Q: How can a small helical protein hold on to a site made mostly of loops, where charged side chains that favor water lie beside aromatic rings that favor burial? The target is tRNA pseudouridine synthase A from Bacillota, and the binder is a 71-residue minibinder.

Target sequence: MYVVKAVMAYDGSNYAGWQKQTNATGIQEIVEKALETIHHEKTEVTASGRTDAKVHAYGQVIHFHGRDGIDPQQYQRALNGILPLDIRILSCEKMPDDFHARFSAKGKQYRYVCSYDESDPFIYKYKNVLKGHVDIEAMRTASQYLLGTHDYTSFSSHKIDPRKPRVKTISRITIDEKENDLVFEFTGTGFLRYQIRMMTGALLAVGRGRIAPSAIKEMLEARDKHACPYNAAPQGLYLMEVYYGH

Starting binder: SREFGRAMRVLKKFIARFGVSPEDAARLIQLLTEVYEKGSTAALEEFYELFLVYGDEEDAQYMYNLAKALM

Predicted complex (target, then binder):
Amino acid sequence: MYVVKAVMAYDGSNYAGWQKQTNATGIQEIVEKALETIHHEKTEVTASGRTDAKVHAYGQVIHFHGRDGIDPQQYQRALNGILPLDIRILSCEKMPDDFHARFSAKGKQYRYVCSYDESDPFIYKYKNVLKGHVDIEAMRTASQYLLGTHDYTSFSSHKIDPRKPRVKTISRITIDEKENDLVFEFTGTGFLRYQIRMMTGALLAVGRGRIAPSAIKEMLEARDKHACPYNAAPQGLYLMEVYYGH
Amino acid sequence: SREFGRAMRVLKKFIARFGVSPEDAARLIQLLTEVYEKGSTAALEEFYELFLVYGDEEDAQYMYNLAKALM
């Protein structure tokens, strides 16, 4: 057996997130069942990170243990023949025996997509539809406080073990308008659960004039999981890429 | 063995990725070695519990299964 790395895309709209569950359908279960069909035995799949219900991906990374008689390109074709069309395997490659989709990762890029087009009924599953324009320069100013290496406890809703580090590094934040879309991009070493959606929600509150840009700095410095009351809608969020370095 | 060497390399990637303290990193390495050299069920259980501090249940279960296979 050998380690297979696969890059995936998926529409999260019809799934209860990545994680397999007993009472709902996660994307992990669908991929594991497809591999079970190929292998005739249960095969576990590990992702670079879990995505919540209704969150999408263009570049989720998984690994699984492949059989020596099946090459990576054969896995890609076989999986895509079994998987529903809203889940796609974009590439497969053989990796060293110590590759782990989550532990080997060096960084990630997320995109958050909003739209000002309230009249298009086909976008609500894929974009956060906004009511009115926002102050982009105020949001760009506020986003500068989030760059660098910080304790991001205030942008997390997880229970915190005192020993668990909440320090992450965000290397790039961009906020751009393109036609009717408002697009956030975040690049960093890794992110706490809900961190992107909470930061985006707070930035949107700045853009609406509900809070001053300096409120983002105050939230960050509070180091308090109750400091940020905002959490942007999940359907705007896309896992774009996972970096494994060199 | 080759399997022990592989398990140790995966453990070190976790340690680096999740900012495991030097004390806990040393303990995780010691526990994995005790599982391999002594077949210690107690070491395996502590190994799992220490992973839950830094990772989630899936991370801990993955490493537990990797370590248990050394016994």

A: It has to cover nonpolar surface while leaving polar groups paired or in water. Every structure and effect on binding discussed here is computed by a predictive model rather than measured.

Q: What does Y62A, in the binder's fourth helix, do?

A: The predicted effect is strongly negative. Binder Tyr62 lies against target His63 and His100 and hydrogen-bonds to His63. Alanine loses these contacts and touches target Phe103 as the binder shifts, rearranging contacts along helix 1. The tyrosine probably helps set the binder's position, and it stays.

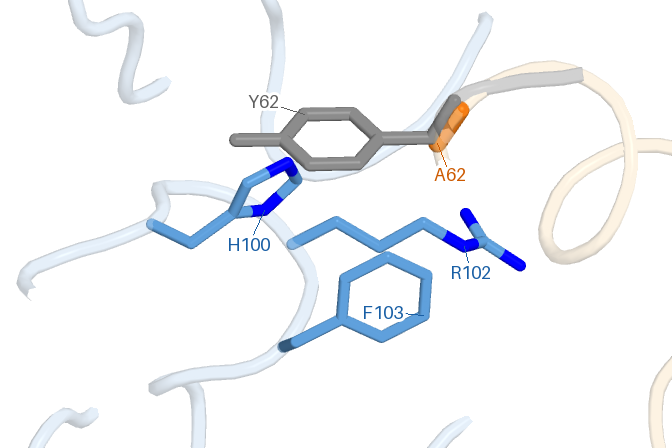
Y62A near target His100, Arg102 and Phe103, with the old binder laid onto the new pose, the old side chain gray, the new one orange and target residues blue. These views use one predicted model apiece and draw its polar contacts as dashes; only those that persist from model to model count as bonds in the text.

Q: What about D24I, in helix 2?

A: Predicted binding is weaker, so the start remains the working design. Neither side chain has a consistent partner on the target, and the contacts do not explain the loss.

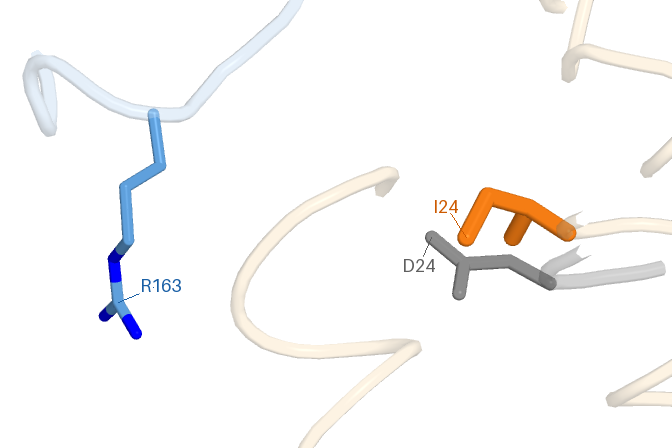
D24I, shown with target Arg163.

Q: How does R17Y, in helix 1, fare?

A: It is predicted to be advantageous, and this mutant becomes the working design. Binder Arg17 rests on target Phe103 and Ala105 and hydrogen-bonds to the Thr189 backbone, but sits near the positive charge of target Lys108. Tyrosine gives up that bond, keeps the packing and extends it to target Arg102, which also gains a salt bridge with binder Asp56. A neutral ring plausibly relieves repulsion while covering more of the loop.

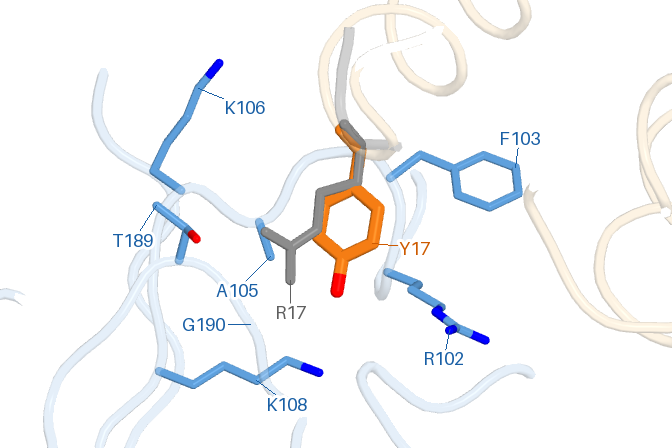
R17Y among target Arg102, Phe103, Ala105, Lys108 and Thr189.

Q: And F18I, next door?

A: The predicted effect is negative. Binder Phe18 contacts target Phe103, whereas isoleucine meets target Pro165 instead. The smaller, branched side chain seems a poor substitute for contact between rings.

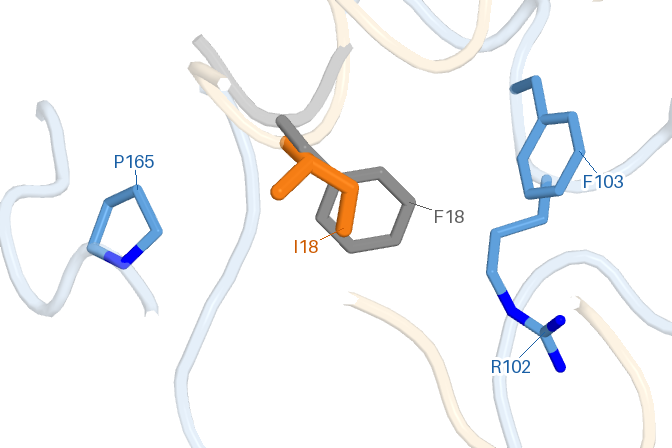
F18I with target Arg102, Phe103 and Pro165.

Q: What happens with F18R?

A: Predicted binding is much weaker, so Phe18 stays. Arginine loses the contact with target Phe103 and brings its positive charge near target Lys168, while binder Asp56 loses its bridge to target Arg102. Lost packing and repulsion probably add together.

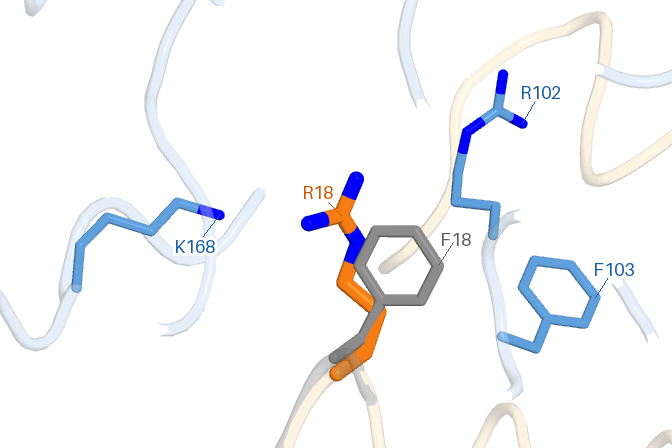
F18R with target Arg102, Phe103 and Lys168.

Q: How about R6K, in helix 1?

A: It is predicted to be tolerated, with no gain, so the working design keeps Arg6. Lysine still lies against target Asp97 but lacks arginine's hydrogen bond to that residue's backbone, and binder Lys13 picks up contact with target Ser104. The hydrogen bond appears dispensable.

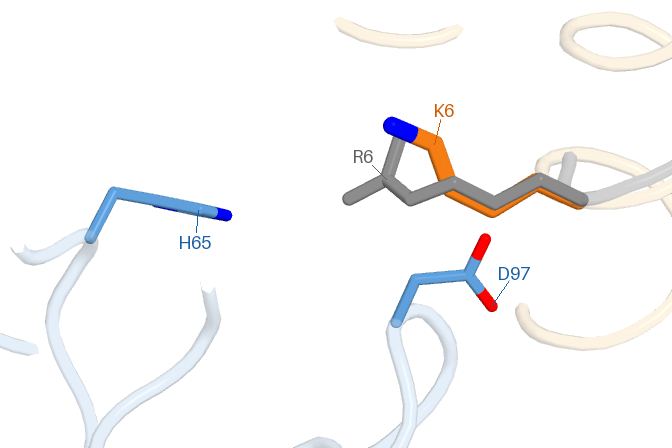
R6K beside target His65 and Asp97.

Q: What do K13V and Y17M do together in helix 1?

A: The pair is predicted to be severely damaging and is dropped. In the working design, Lys13 touches target Asp98 and Phe103, forming a salt bridge and a backbone hydrogen bond with Asp98, while Tyr17 covers target Arg102, Phe103 and Ala105. The mutant cannot be placed reliably on the target, so its contacts are unknown, and neither mutation can be blamed alone.

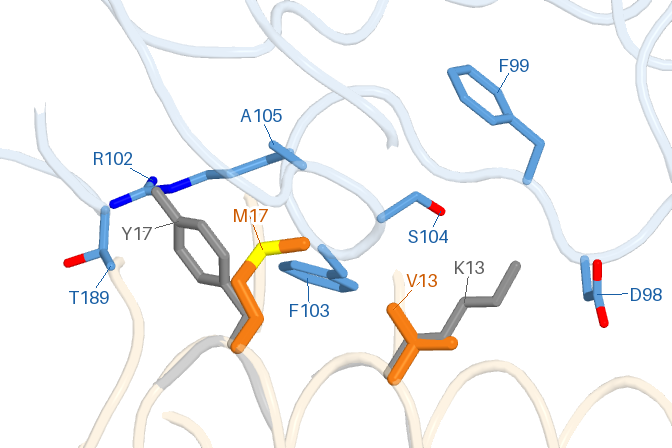
K13V and Y17M laid onto the earlier design's pose, near target Asp98, Arg102, Phe103 and Ala105.

Q: And V10S with F14H, in the same helix?

A: The predicted effect is strongly negative, and neither is kept. Binder Val10 sits against target Asp98, and binder Phe14 against target Phe103. With both replaced, no dependable binding arrangement emerges. Making this face more polar may remove the drive to bury it, though the two effects cannot be separated.

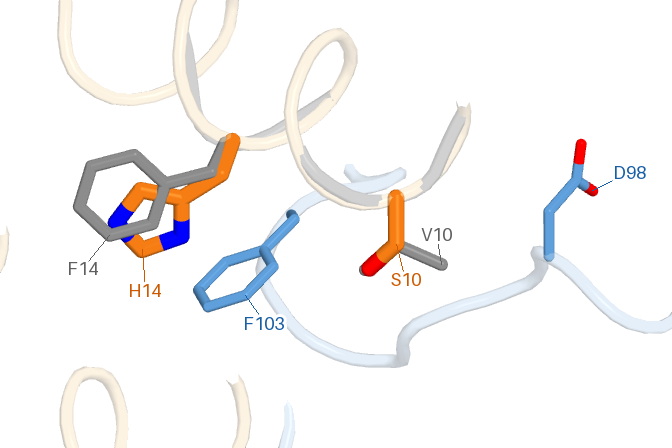
V10S and F14H laid onto the earlier design's pose, near target Asp98 and Phe103.

Q: What about V10I with G19Q, in the loop after helix 1?

A: Predicted binding is stronger, and both enter the working design. Isoleucine keeps valine's contact with target Asp98 and, being one carbon larger, also reaches Phe103. Binder Gly19 has no lasting contact, whereas glutamine grazes target Val167 and Thr189. Binder Lys13 also gains contact with target Ser104. Fuller coverage of Phe103 is a plausible cause, but either mutation could be responsible.

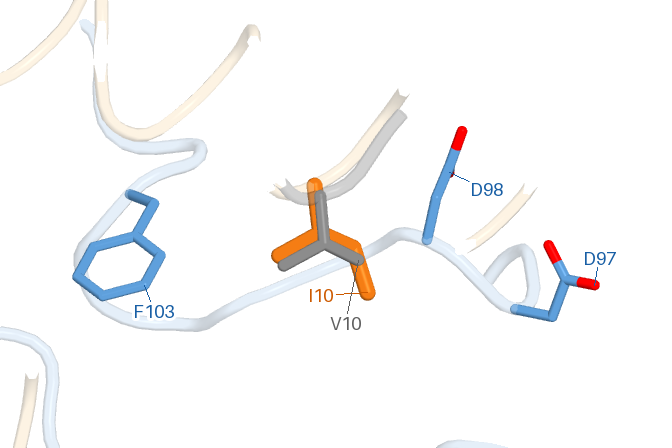
V10I with target Asp97, Asp98 and Phe103.

Q: How does Y17Q fare alongside Y48K, in helix 3?

A: This mutant is predicted to be damaging and is set aside. Binder Tyr17 by now also hydrogen-bonds to target Lys108. Glutamine retains only the contact with target Phe103, and binder Tyr62 loses its hydrogen bond to target His63. Position 48 has no regular target partner in either form, which points toward the loss of Tyr17, although Y48K may contribute.

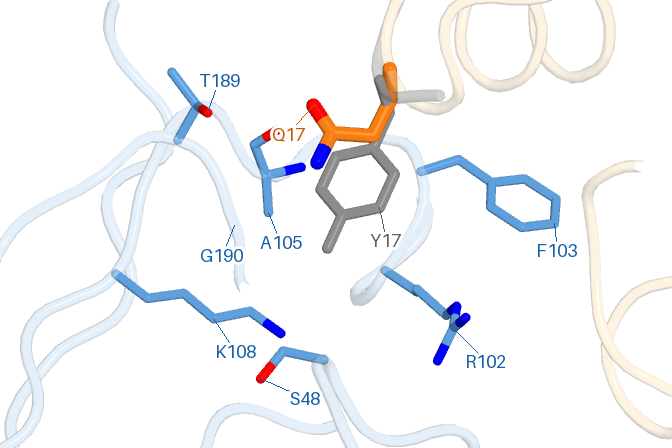
Y17Q among target Arg102, Phe103, Ala105 and Lys108.

Q: What does M63V do in helix 4?

A: Predicted binding is far weaker, so Met63 stays. Both side chains touch target Phe103, so the contacts alone do not account for it. Long, flexible methionine may fit the ring more closely, and valine, branched near the backbone, generally suits helices less well.

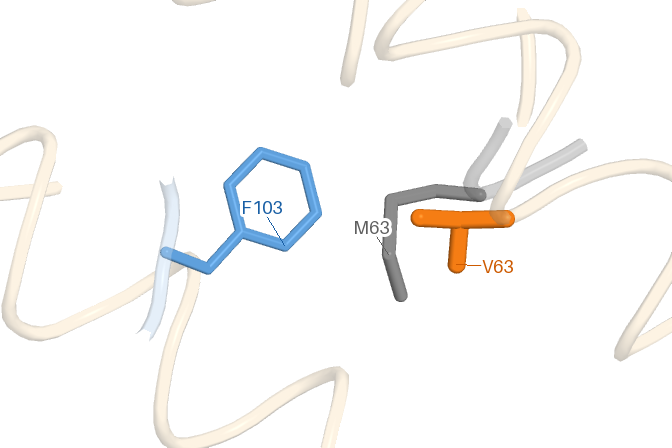
M63V beside target Phe103.

Q: And A42E, in helix 3?

A: The predicted effect is neutral, and Ala42 is retained. Neither residue engages the target consistently, so the added charge probably faces water.

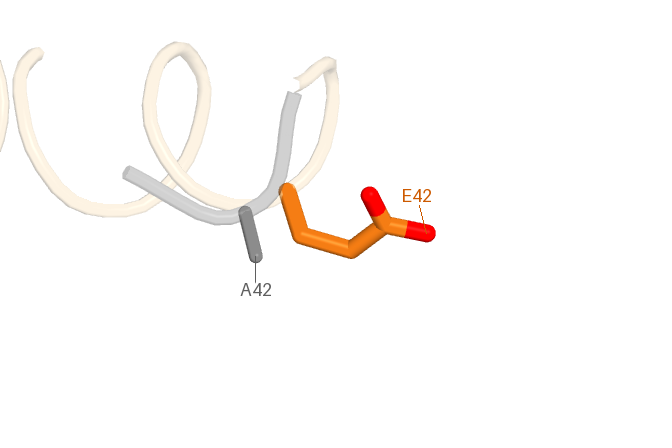
A42E, with no target residue close enough to draw.

Q: What happens with K13A, in helix 1?

A: It is predicted to be tolerated, though without a gain Lys13 stays. Alanine keeps contact with target Phe103 but loses Ser104 and every interaction with Asp98, including the salt bridge. Such bridges often barely repay the cost of shedding water, which may apply here. It also suggests that losing lysine is not enough to explain the result for K13V with Y17M.

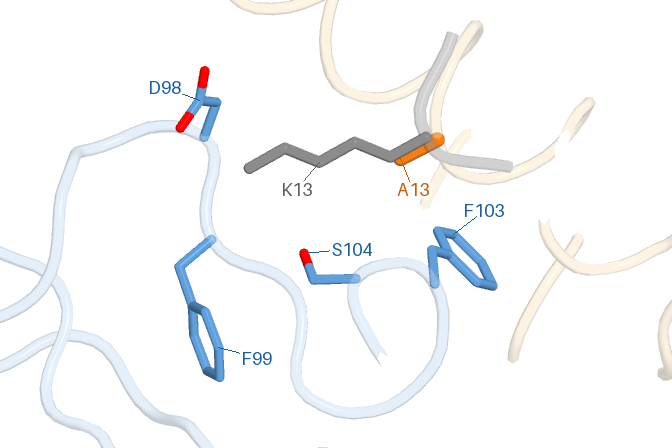
K13A with target Asp98, Phe99, Phe103 and Ser104.

Q: How about F51L, in helix 3?

A: The predicted effect is positive, and Leu51 joins the working design. Neither side chain is in sustained contact with the target, so the interface offers no direct explanation. Leucine might change how the binder's helices settle together.

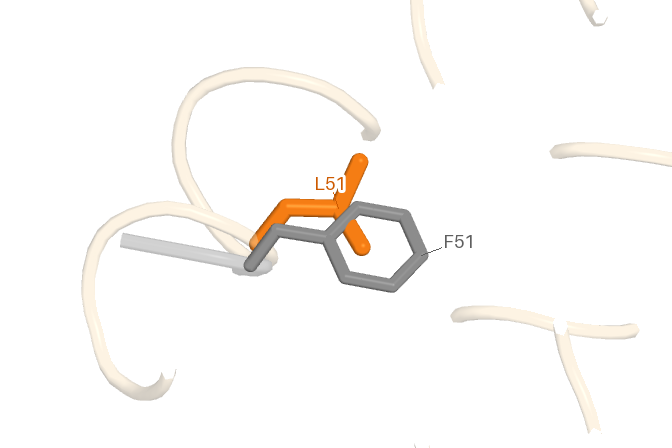
F51L, with no target residue near enough to be shown.

Q: What about F14N in helix 1 with V53T in helix 3?

A: Predicted binding is weaker, and both are discarded. Asparagine still touches target Phe103. Threonine rests against target Arg163, where valine only brushes Arg163 and Lys164. The binder's Gly55 backbone gains a hydrogen bond to target Lys164, but binder Lys13 and Gln19 lose theirs to target Ser104 and the Val167 backbone. A small amide may cover Phe103 less well than a ring does, though this mutant does not isolate that effect.

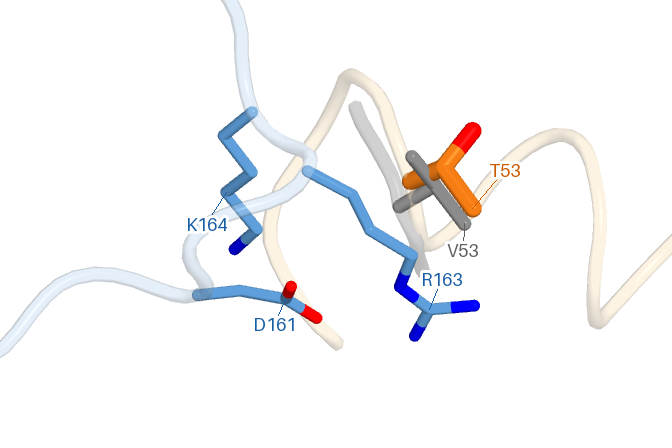
V53T near target Asp161, Arg163 and Lys164.

Q: What does F18Y do in helix 1?

A: It is predicted to be damaging, so Phe18 remains. The ring still meets target Phe103, but target Arg102 trades its salt bridge with binder Asp56 for one with binder Glu58. The added hydroxyl may disturb this neighborhood. Taken with isoleucine and arginine, the result suggests a preference for a wholly nonpolar aromatic ring.

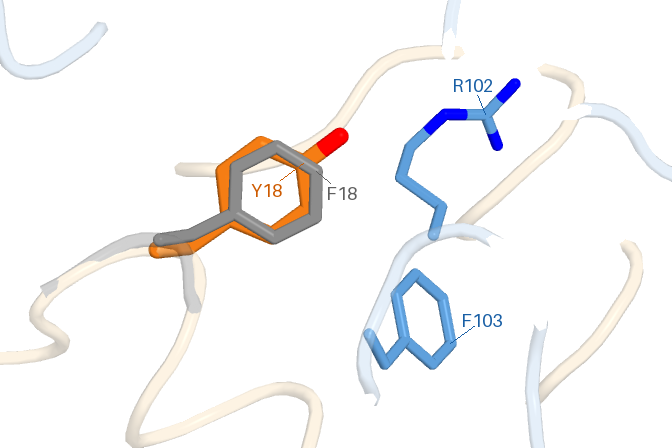
F18Y beside target Arg102 and Phe103.

Q: And Y17R with Q19G, restoring the starting residues there?

A: The predicted effect is negative, and the working design stands. Arginine regains its hydrogen bond to the target's Thr189 backbone, but loses the packing on Arg102 and puts a like charge near Lys108, where tyrosine offers a hydrogen bond. Glycine loses glutamine's bond to the target's Val167 backbone and only skims Pro165. This agrees with R17Y alone, while the share due to position 19 remains uncertain.

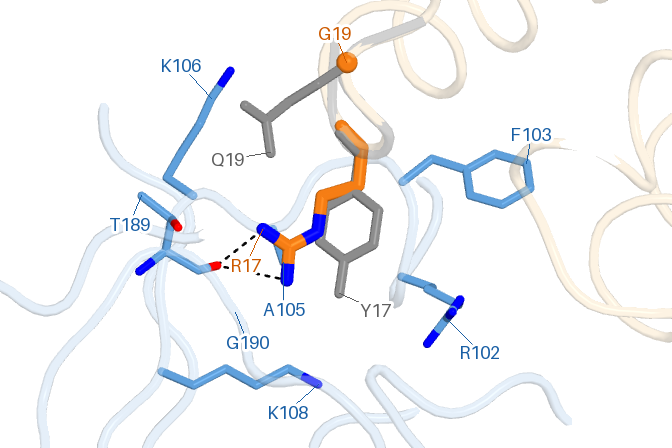
Y17R and Q19G with target Arg102, Phe103, Ala105, Lys108 and Thr189.

Q: Which design comes out best overall?

A: The one carrying V10I, R17Y, G19Q and F51L. Its predicted binding is much stronger than that of the start, and its interface is modelled with confidence.

Its sequence is: SREFGRAMRILKKFIAYFQVSPEDAARLIQLLTEVYEKGSTAALEEFYELLLVYGDEEDAQYMYNLAKALM

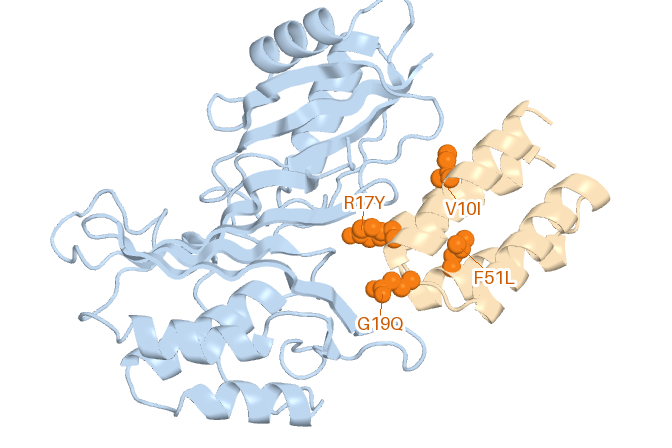
The whole final complex, with the target pale blue, the binder pale orange and side chains that differ from the start as orange spheres.

Q: What does this target want from a binder?

A: The predictions favor a largely nonpolar cradle around target Phe103, formed by binder Ile10, Phe14, Tyr17, Phe18 and Met63. Single mutations support tyrosine over arginine at 17, an unsubstituted ring at 18 and a long, flexible side chain at 63. The case for hydrophobic residues at 10 and 14, and glutamine at 19, rests on paired mutations. Binder Tyr62 appears to be another anchor, against target His63 and His100.

Around this core, binder Asp56 and Asp59 pair with target Arg102, Asp56 also with Arg50, and binder Arg9 with target Asp97 and Asp98, though none of these is tested directly. Binder positions 6, 13 and 42 allow some change, while Asp24 and Leu51 are favored despite lacking target partners. The predictions argue against shrinking the anchors, making the cradle's nonpolar residues polar, or placing positive charge near target Lys108 and Lys168.